# A nanobody at a phenylalanine-centred site on a nitroreductase

A single phenylalanine on the target, a deazaflavin-dependent oxidoreductase of the nitroreductase family from the Terrabacteria group, touches two loops of our starting nanobody at once. All the complexes here are modelled, so structures and binding outcomes alike are predictions rather than measurements.

Target sequence: MAQIPDDLAAANRKLIGEFRAAGRSLPGRPLLLLTTTGARTGTARTTPMMYVRLDDRLLVIASAAGSPRHPDWYHNLVANPDVTVEVDGEEYRATARPADDRDALFARIEERYPFFTDHQAGVDRRIPVVELIRA

Starting nanobody: EVQLQESGGGLVQAGGSLRLSCAASGSISKFSSMGWYRQAPGKQREVVAVITSRGRTKYVDSVKGRFTISRDNAKNTVYLQMNSLKPEDTAVYYCNVLDEWAPFLTEWGKGTLVTVSS

Computed backbone of the complex, before any changes:
Amino acid sequence: MAQIPDDLAAANRKLIGEFRAAGRSLPGRPLLLLTTTGARTGTARTTPMMYVRLDDRLLVIASAAGSPRHPDWYHNLVANPDVTVEVDGEEYRATARPADDRDALFARIEERYPFFTDHQAGVDRRIPVVELIRA
Amino acid sequence: EVQLQESGGGLVQAGGSLRLSCAASGSISKFSSMGWYRQAPGKQREVVAVITSRGRTKYVDSVKGRFTISRDNAKNTVYLQMNSLKPEDTAVYYCNVLDEWAPFLTEWGKGTLVTVSS
């Protein structure tokens, strides 16, 4: 049985509930919820993740903790860029766009969070940076 | 849950030195980054120095060559050695621990005041 996916799903559900109960903002934690449409199922998938704001752009990083594969939410938003974002006390529709200027953004993200350099060094894939644009 | 306690702040003359310590207690991931941030009056909190779980260090340009971050994993403690202090280094300094596999899982200390007099 796939124990790891069940454990992660339960942890994510608990965190989602806590985030929403706190009014969609946790002080000192750069957390948002991203809801994508499952590429194969068509069902909504909500994933908590870190965000970074650069020049008023809201960015998420498809690092998957340095995993060798892109996370499912990245595949989902490539297939359907219409997403829902819950951040800073708000919930809104957005367009998710993999950034064309990824290398410049990633370099700035690495300055703030040096562990992303370690994550990128550990994988062959180019870790995407995704911009979330309010619809 | 992780709790952070900073110590070592105080009043020091320009050119002086201070060593900040931050002890982390509770369940700390071995894949954690630890760091020091500061916030001067009327300004946003800014990064000062970070040390990753693999030992990579990063400093803001204004402190390079003067400040050194280090960690003692046995004590779950991060240090900031601050030499050649300047009045513009005056700020509340905050310790931060961040899980590198789930970076939104971060904890902040309450801060320790550093005042550098001219």

Numbering runs sequentially along each chain, with no antibody scheme. That phenylalanine is the target's F115. The binder's CDR2 lies along the target helix around it, meeting E111, P114, T117 and D118. CDR3 reaches from F115 to a greasy patch formed by the target's L15, L31, P48, M49 and M50.

A script picks the replacements, all in the binder, and each mutant is built from and compared with the incumbent, the best design so far.

## CDR3 and CDR2 around F115

Q: Does P103->L raise predicted binding?

A: It doesn't; it lowers it. In CDR3, proline rests against the target's M50 and F115. Leucine keeps both and adds F116, but the pose shifts: the binder's F104 loses the target's L31, M49 and M50 while gaining R29. Proline's compact, rigid ring probably holds its neighbour in place.

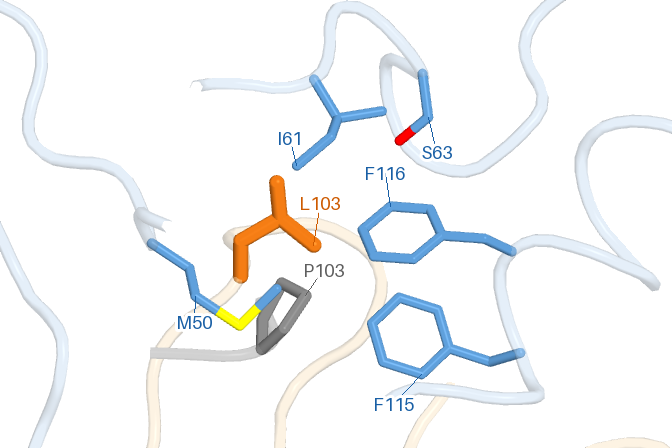
P103->L near the target's M50, F115 and F116, with the old side chain gray, the new one orange and target residues blue. Throughout, dashed lines are the polar contacts of just the one model drawn; the text counts only contacts that most of the models share.

Q: What does E100->L/E107->D do to predicted affinity?

A: It lowers it sharply. In CDR3, E100 touches the target's F115 and hydrogen-bonds through the backbone to H119, while E107 forms a salt bridge with R29. The mutant has no dependable pose, and the two replacements can't be separated.

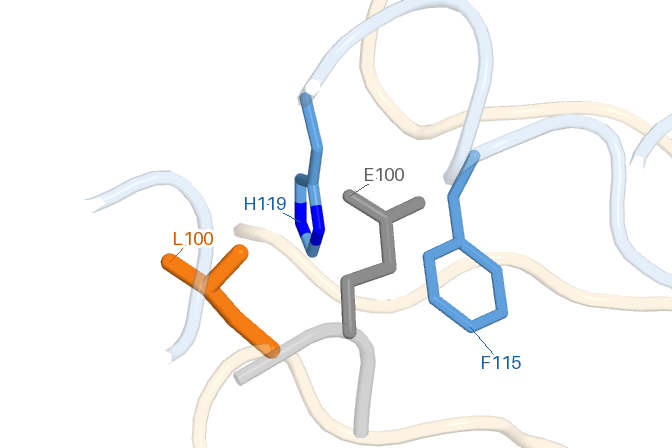
E100->L overlaid on the incumbent's pose, beside the target's F115 and H119.

Q: Would ordering T52->R give me a better binder?

A: No, a much worse one is predicted. This CDR2 threonine nestles against the target's P114 and F115 and hydrogen-bonds to D118. Arginine could in principle pair with that aspartate, but the model can't place the mutant reliably, perhaps for lack of room.

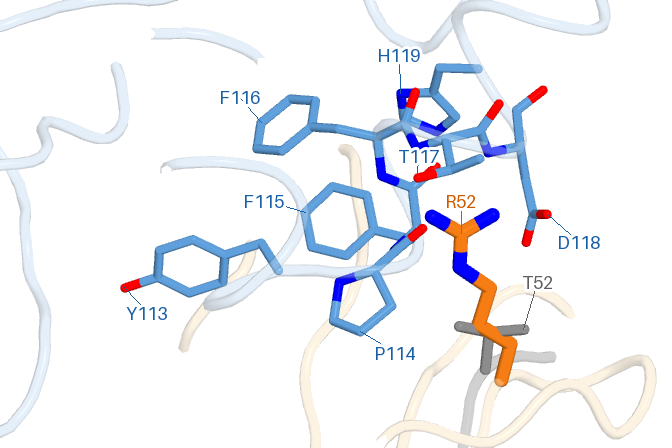
T52->R overlaid on the incumbent's pose, near the target's P114, F115 and D118.

Q: Is binding predicted to rise with R56->H/F104->V?

A: No, it falls. R56 in CDR2 lies against the target's T117 and makes a salt bridge with D118, and F104 covers the greasy patch. Histidine is mostly neutral and valine has little reach, so either could matter. The mutant's pose is uncertain.

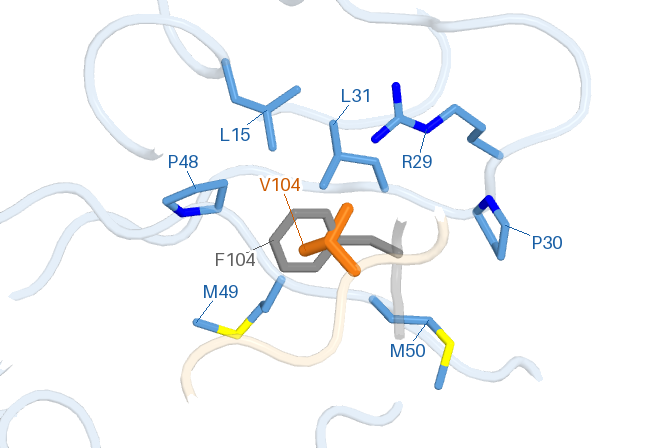
F104->V at the target's L15, L31, P48, M49 and M50.

Q: How does T52->N affect modelled affinity?

A: It drops steeply, and no trustworthy pose emerges. Asparagine can hydrogen-bond, but it lacks threonine's branched shape and methyl group, which may suit the target's P114 and F115 better.

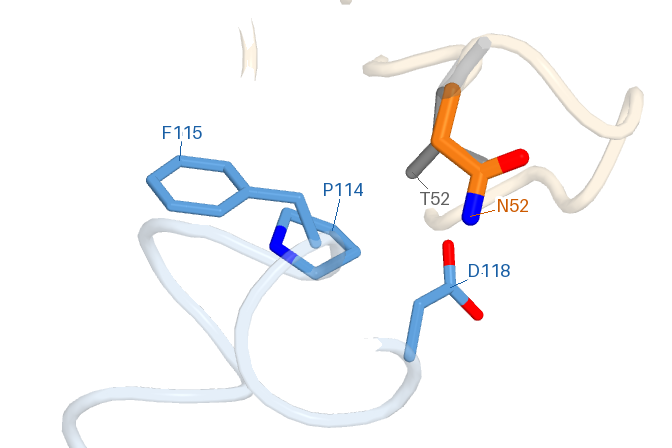
T52->N overlaid on the incumbent's pose, with the target's P114, F115 and D118.

## R29 and the greasy patch

Q: Should I expect a better binder from E107->K?

A: No, a roughly equivalent one is predicted, and the incumbent stays. The salt bridge to the target's R29 gives way to two positive charges close together. Both side chains are flexible, and water may screen them enough that the pairing matters little.

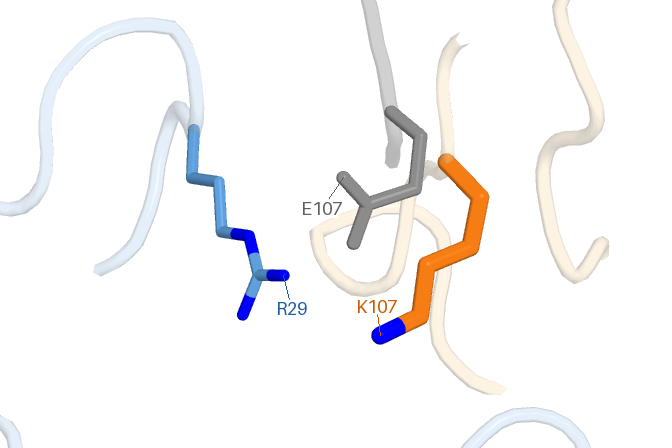
E107->K next to the target's R29.

Q: Does F104->W strengthen predicted binding?

A: It does, and this mutant becomes the incumbent. Tryptophan keeps phenylalanine's contacts with the target's L15, L31, M49 and M50, though not P48. Its broader ring plausibly covers these hydrophobic side chains more fully.

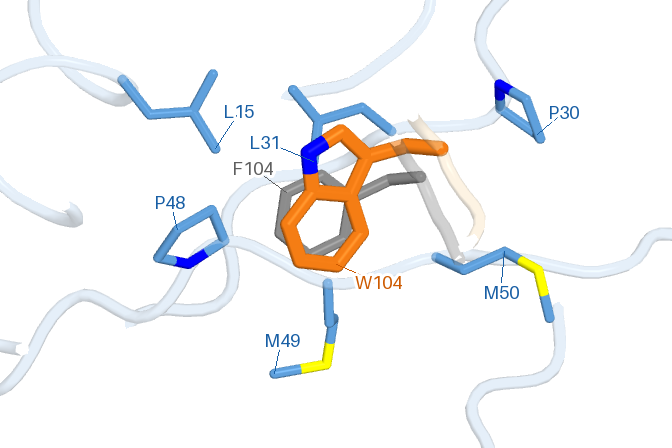
F104->W among the target's L15, L31, P48, M49 and M50.

## The helix face and its margins

Q: With W104 in place, what does T52->N do to predicted affinity?

A: It lowers it. This time asparagine keeps threonine's contacts with the target's P114 and F115 and the hydrogen bond to D118, and the binder's R56 also reaches P114. The contacts don't explain the loss, but threonine is preferred in both backgrounds.

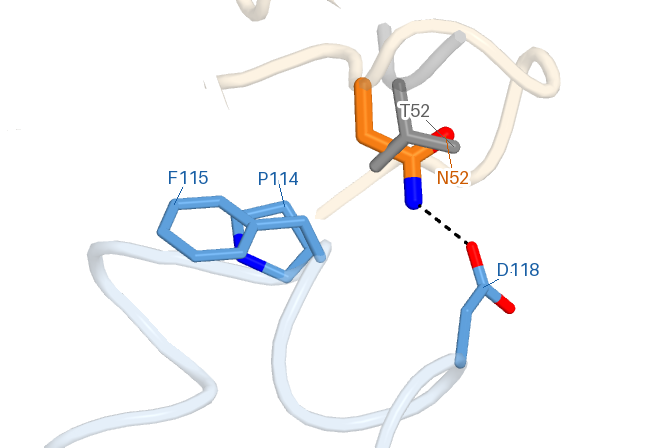
T52->N beside the target's P114, F115 and D118.

Q: Would E100->Y/T106->W be a better binder to order?

A: No, it is predicted to be far worse. In the incumbent's CDR3, E100 touches the target's F115 and T106 hydrogen-bonds to the backbone of G28. The mutant finds no convincing pose. Two big rings may crowd the loop, though neither can be blamed individually.

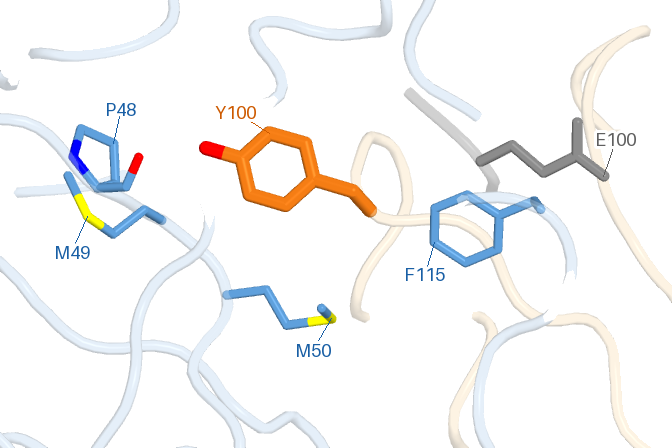
E100->Y overlaid on the incumbent's pose, near the target's M50 and F115.

Q: Does S33->R raise modelled binding?

A: It doesn't; it cuts it heavily. This CDR1 serine only grazes the target's F115, and with arginine the model can't settle on a pose. A charged group may be unwelcome beside that nonpolar ring.

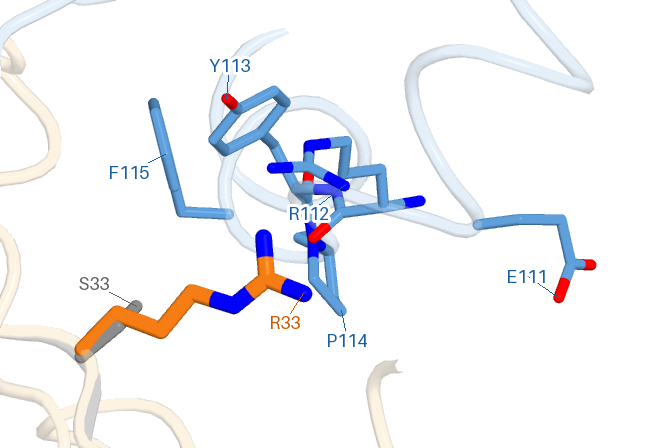
S33->R overlaid on the incumbent's pose, near the target's Y113, P114 and F115.

Q: What happens to predicted affinity with R54->G/W104->F?

A: It falls a long way. R54 in CDR2 leans on the target's D118, while glycine makes no lasting contact. Phenylalanine returns to the greasy patch and regains P48. Undoing the tryptophan probably costs something, and losing arginine beside an acid may add to it.

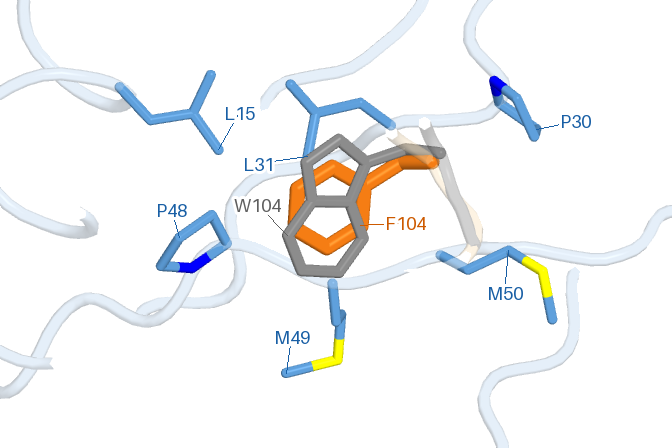
W104->F at the target's L15, L31, P48, M49 and M50.

Q: Would ordering S33->F/L105->Q get me a better binder?

A: No, the prediction is about level, so neither replacement is kept. F33 settles against the target's Y113, P114 and F115, but the binder's L98 loses Y113. In CDR3, Q105 gives up leucine's faint touch on the target's R29. Gains and losses may cancel, and bulk alone seems not to explain arginine's result at 33.

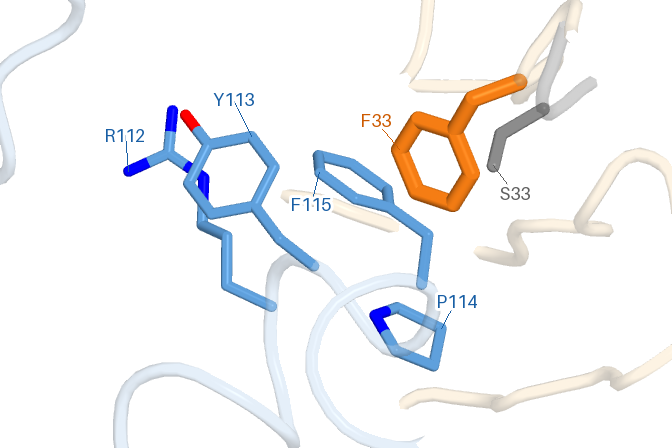
S33->F beside the target's Y113, P114 and F115.

Q: Does R54->K/E100->D improve predicted binding?

A: It doesn't; it weakens it. Both charges are preserved, K54 still meets the target's D118, and D100 still touches F115, adding a backbone hydrogen bond to H119. These contacts don't account for the decline, and either replacement could be responsible.

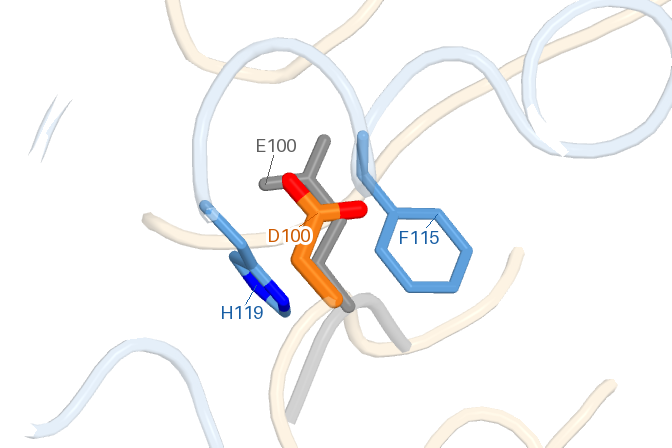
E100->D near the target's F115 and H119.

Q: What does R56->A do to computed affinity?

A: It lowers it. Alanine loses both the salt bridge to the target's D118 and the contact with T117. Because the replacement stands alone, it is good evidence that arginine's reach and charge are useful here.

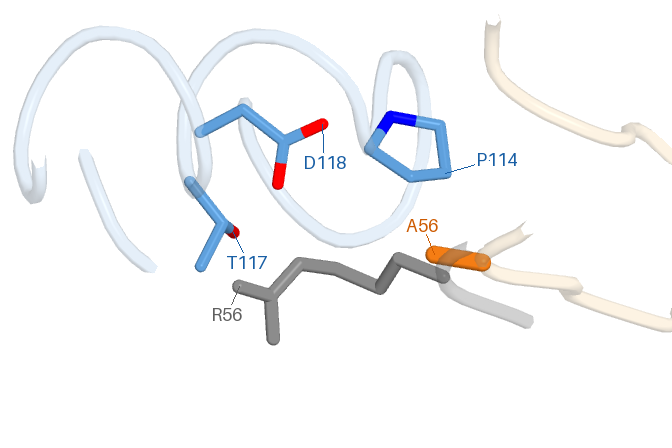
R56->A near the target's P114, T117 and D118.

## The CDR3 tip

Q: Would A102->K/L105->T give me a better binder?

A: Yes, a better one is predicted, and both replacements join the incumbent. Position 102 has no persistent target contact before or after, and T105 brushes the target's R29 as leucine does. Between them, however, W104 gains the target's R29 and P30. The pair may reseat that ring, but the credit can't be divided.

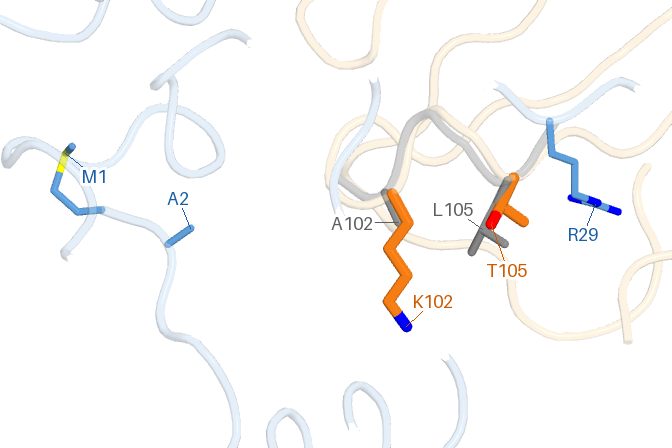
A102->K/L105->T, with the target's M1, A2 and R29.

Q: Does W101->I raise predicted binding?

A: It does, making this the new incumbent. Tryptophan lies against the target's Q3 and A65, whereas isoleucine only skims A65. Reduced contact doesn't itself explain a gain; perhaps the smaller side chain lets the loop sit more comfortably.

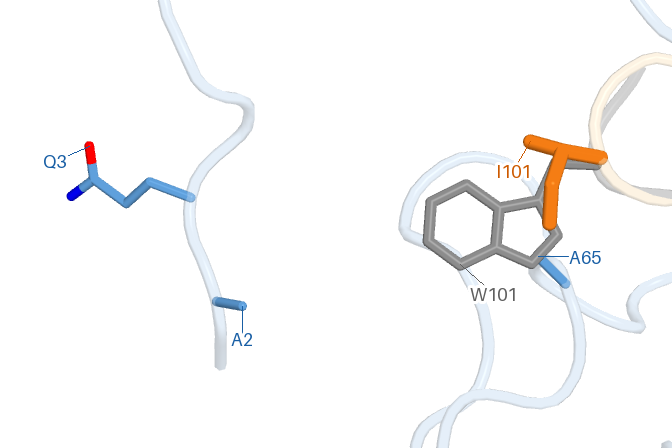
W101->I near the target's A2, Q3 and A65.

## CDR2 at D118

Q: How does R54->N change predicted affinity?

A: It lowers it. In the incumbent, arginine touches the target's D118 and hydrogen-bonds to its backbone. The shorter, neutral asparagine keeps the touch but loses the bond, suggesting that reach or charge matters.

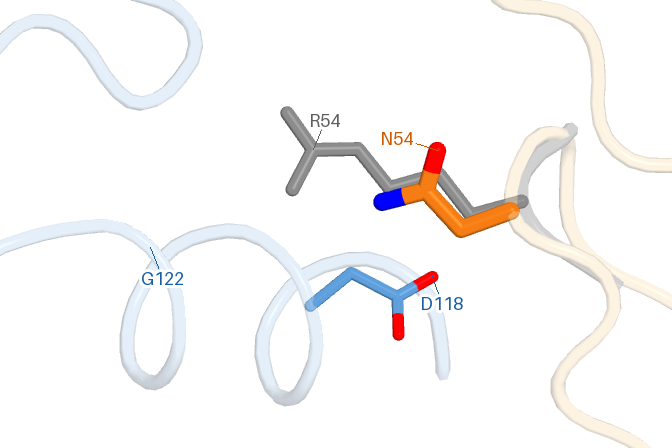
R54->N near the target's D118 and G122.

Q: Would ordering T52->M/L98->Y give me a better binder?

A: No, a far worse one is predicted. M52 still meets the target's P114 and F115 but loses the hydrogen bond to D118, and the binder's R54 loses its packing there. In CDR3, Y98 keeps leucine's contacts with the target's Y113 and F115, while the binder's E107 regains its salt bridge to R29. Disruption around D118 is a plausible cause, though tyrosine may contribute.

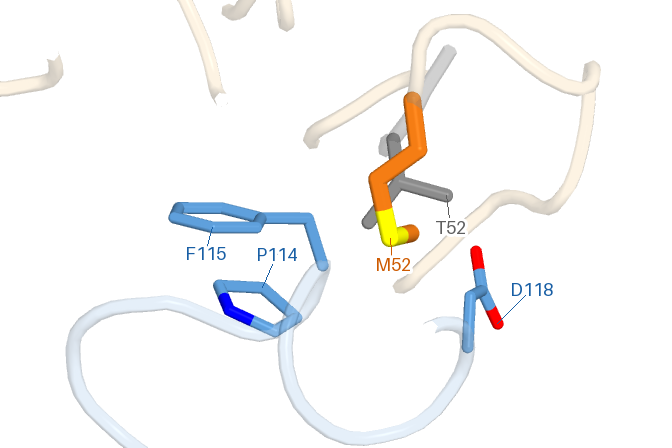
T52->M beside the target's P114, F115 and D118.

## The whole interface

The best design carries W101->I/A102->K/F104->W/L105->T. It is predicted to bind far better than the start, with a confidently modelled interface.

Final nanobody: EVQLQESGGGLVQAGGSLRLSCAASGSISKFSSMGWYRQAPGKQREVVAVITSRGRTKYVDSVKGRFTISRDNAKNTVYLQMNSLKPEDTAVYYCNVLDEIKPWTTEWGKGTLVTVSS

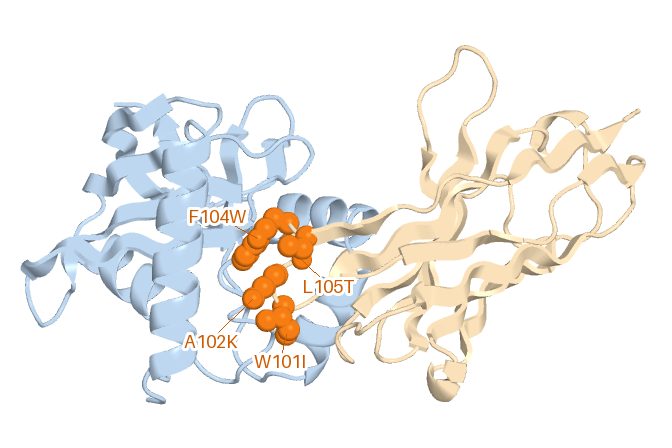
The final complex, with the target pale blue, the binder pale orange and side chains that differ from the start as orange spheres.

What does this target want? On its helix, the predictions favor a small hydrogen-bonding threonine at binder position 52, with arginines at 54 and 56 attending the target's D118. The binder's V50 and K58 contact the target's P114, and K58 pairs with E111, though neither binder residue is varied here. Around the target's F115, the favored design keeps L98, E100 and a rigid P103.

On the greasy patch, the predictions favor a broad aromatic at binder position 104, tryptophan over phenylalanine, along with isoleucine over tryptophan at 101 and K102 and T105 as a pair. They argue against enlarging 52, shortening the CDR2 arginines, putting arginine at 33 or trading P103 for leucine. A salt bridge to the target's R29 appears optional.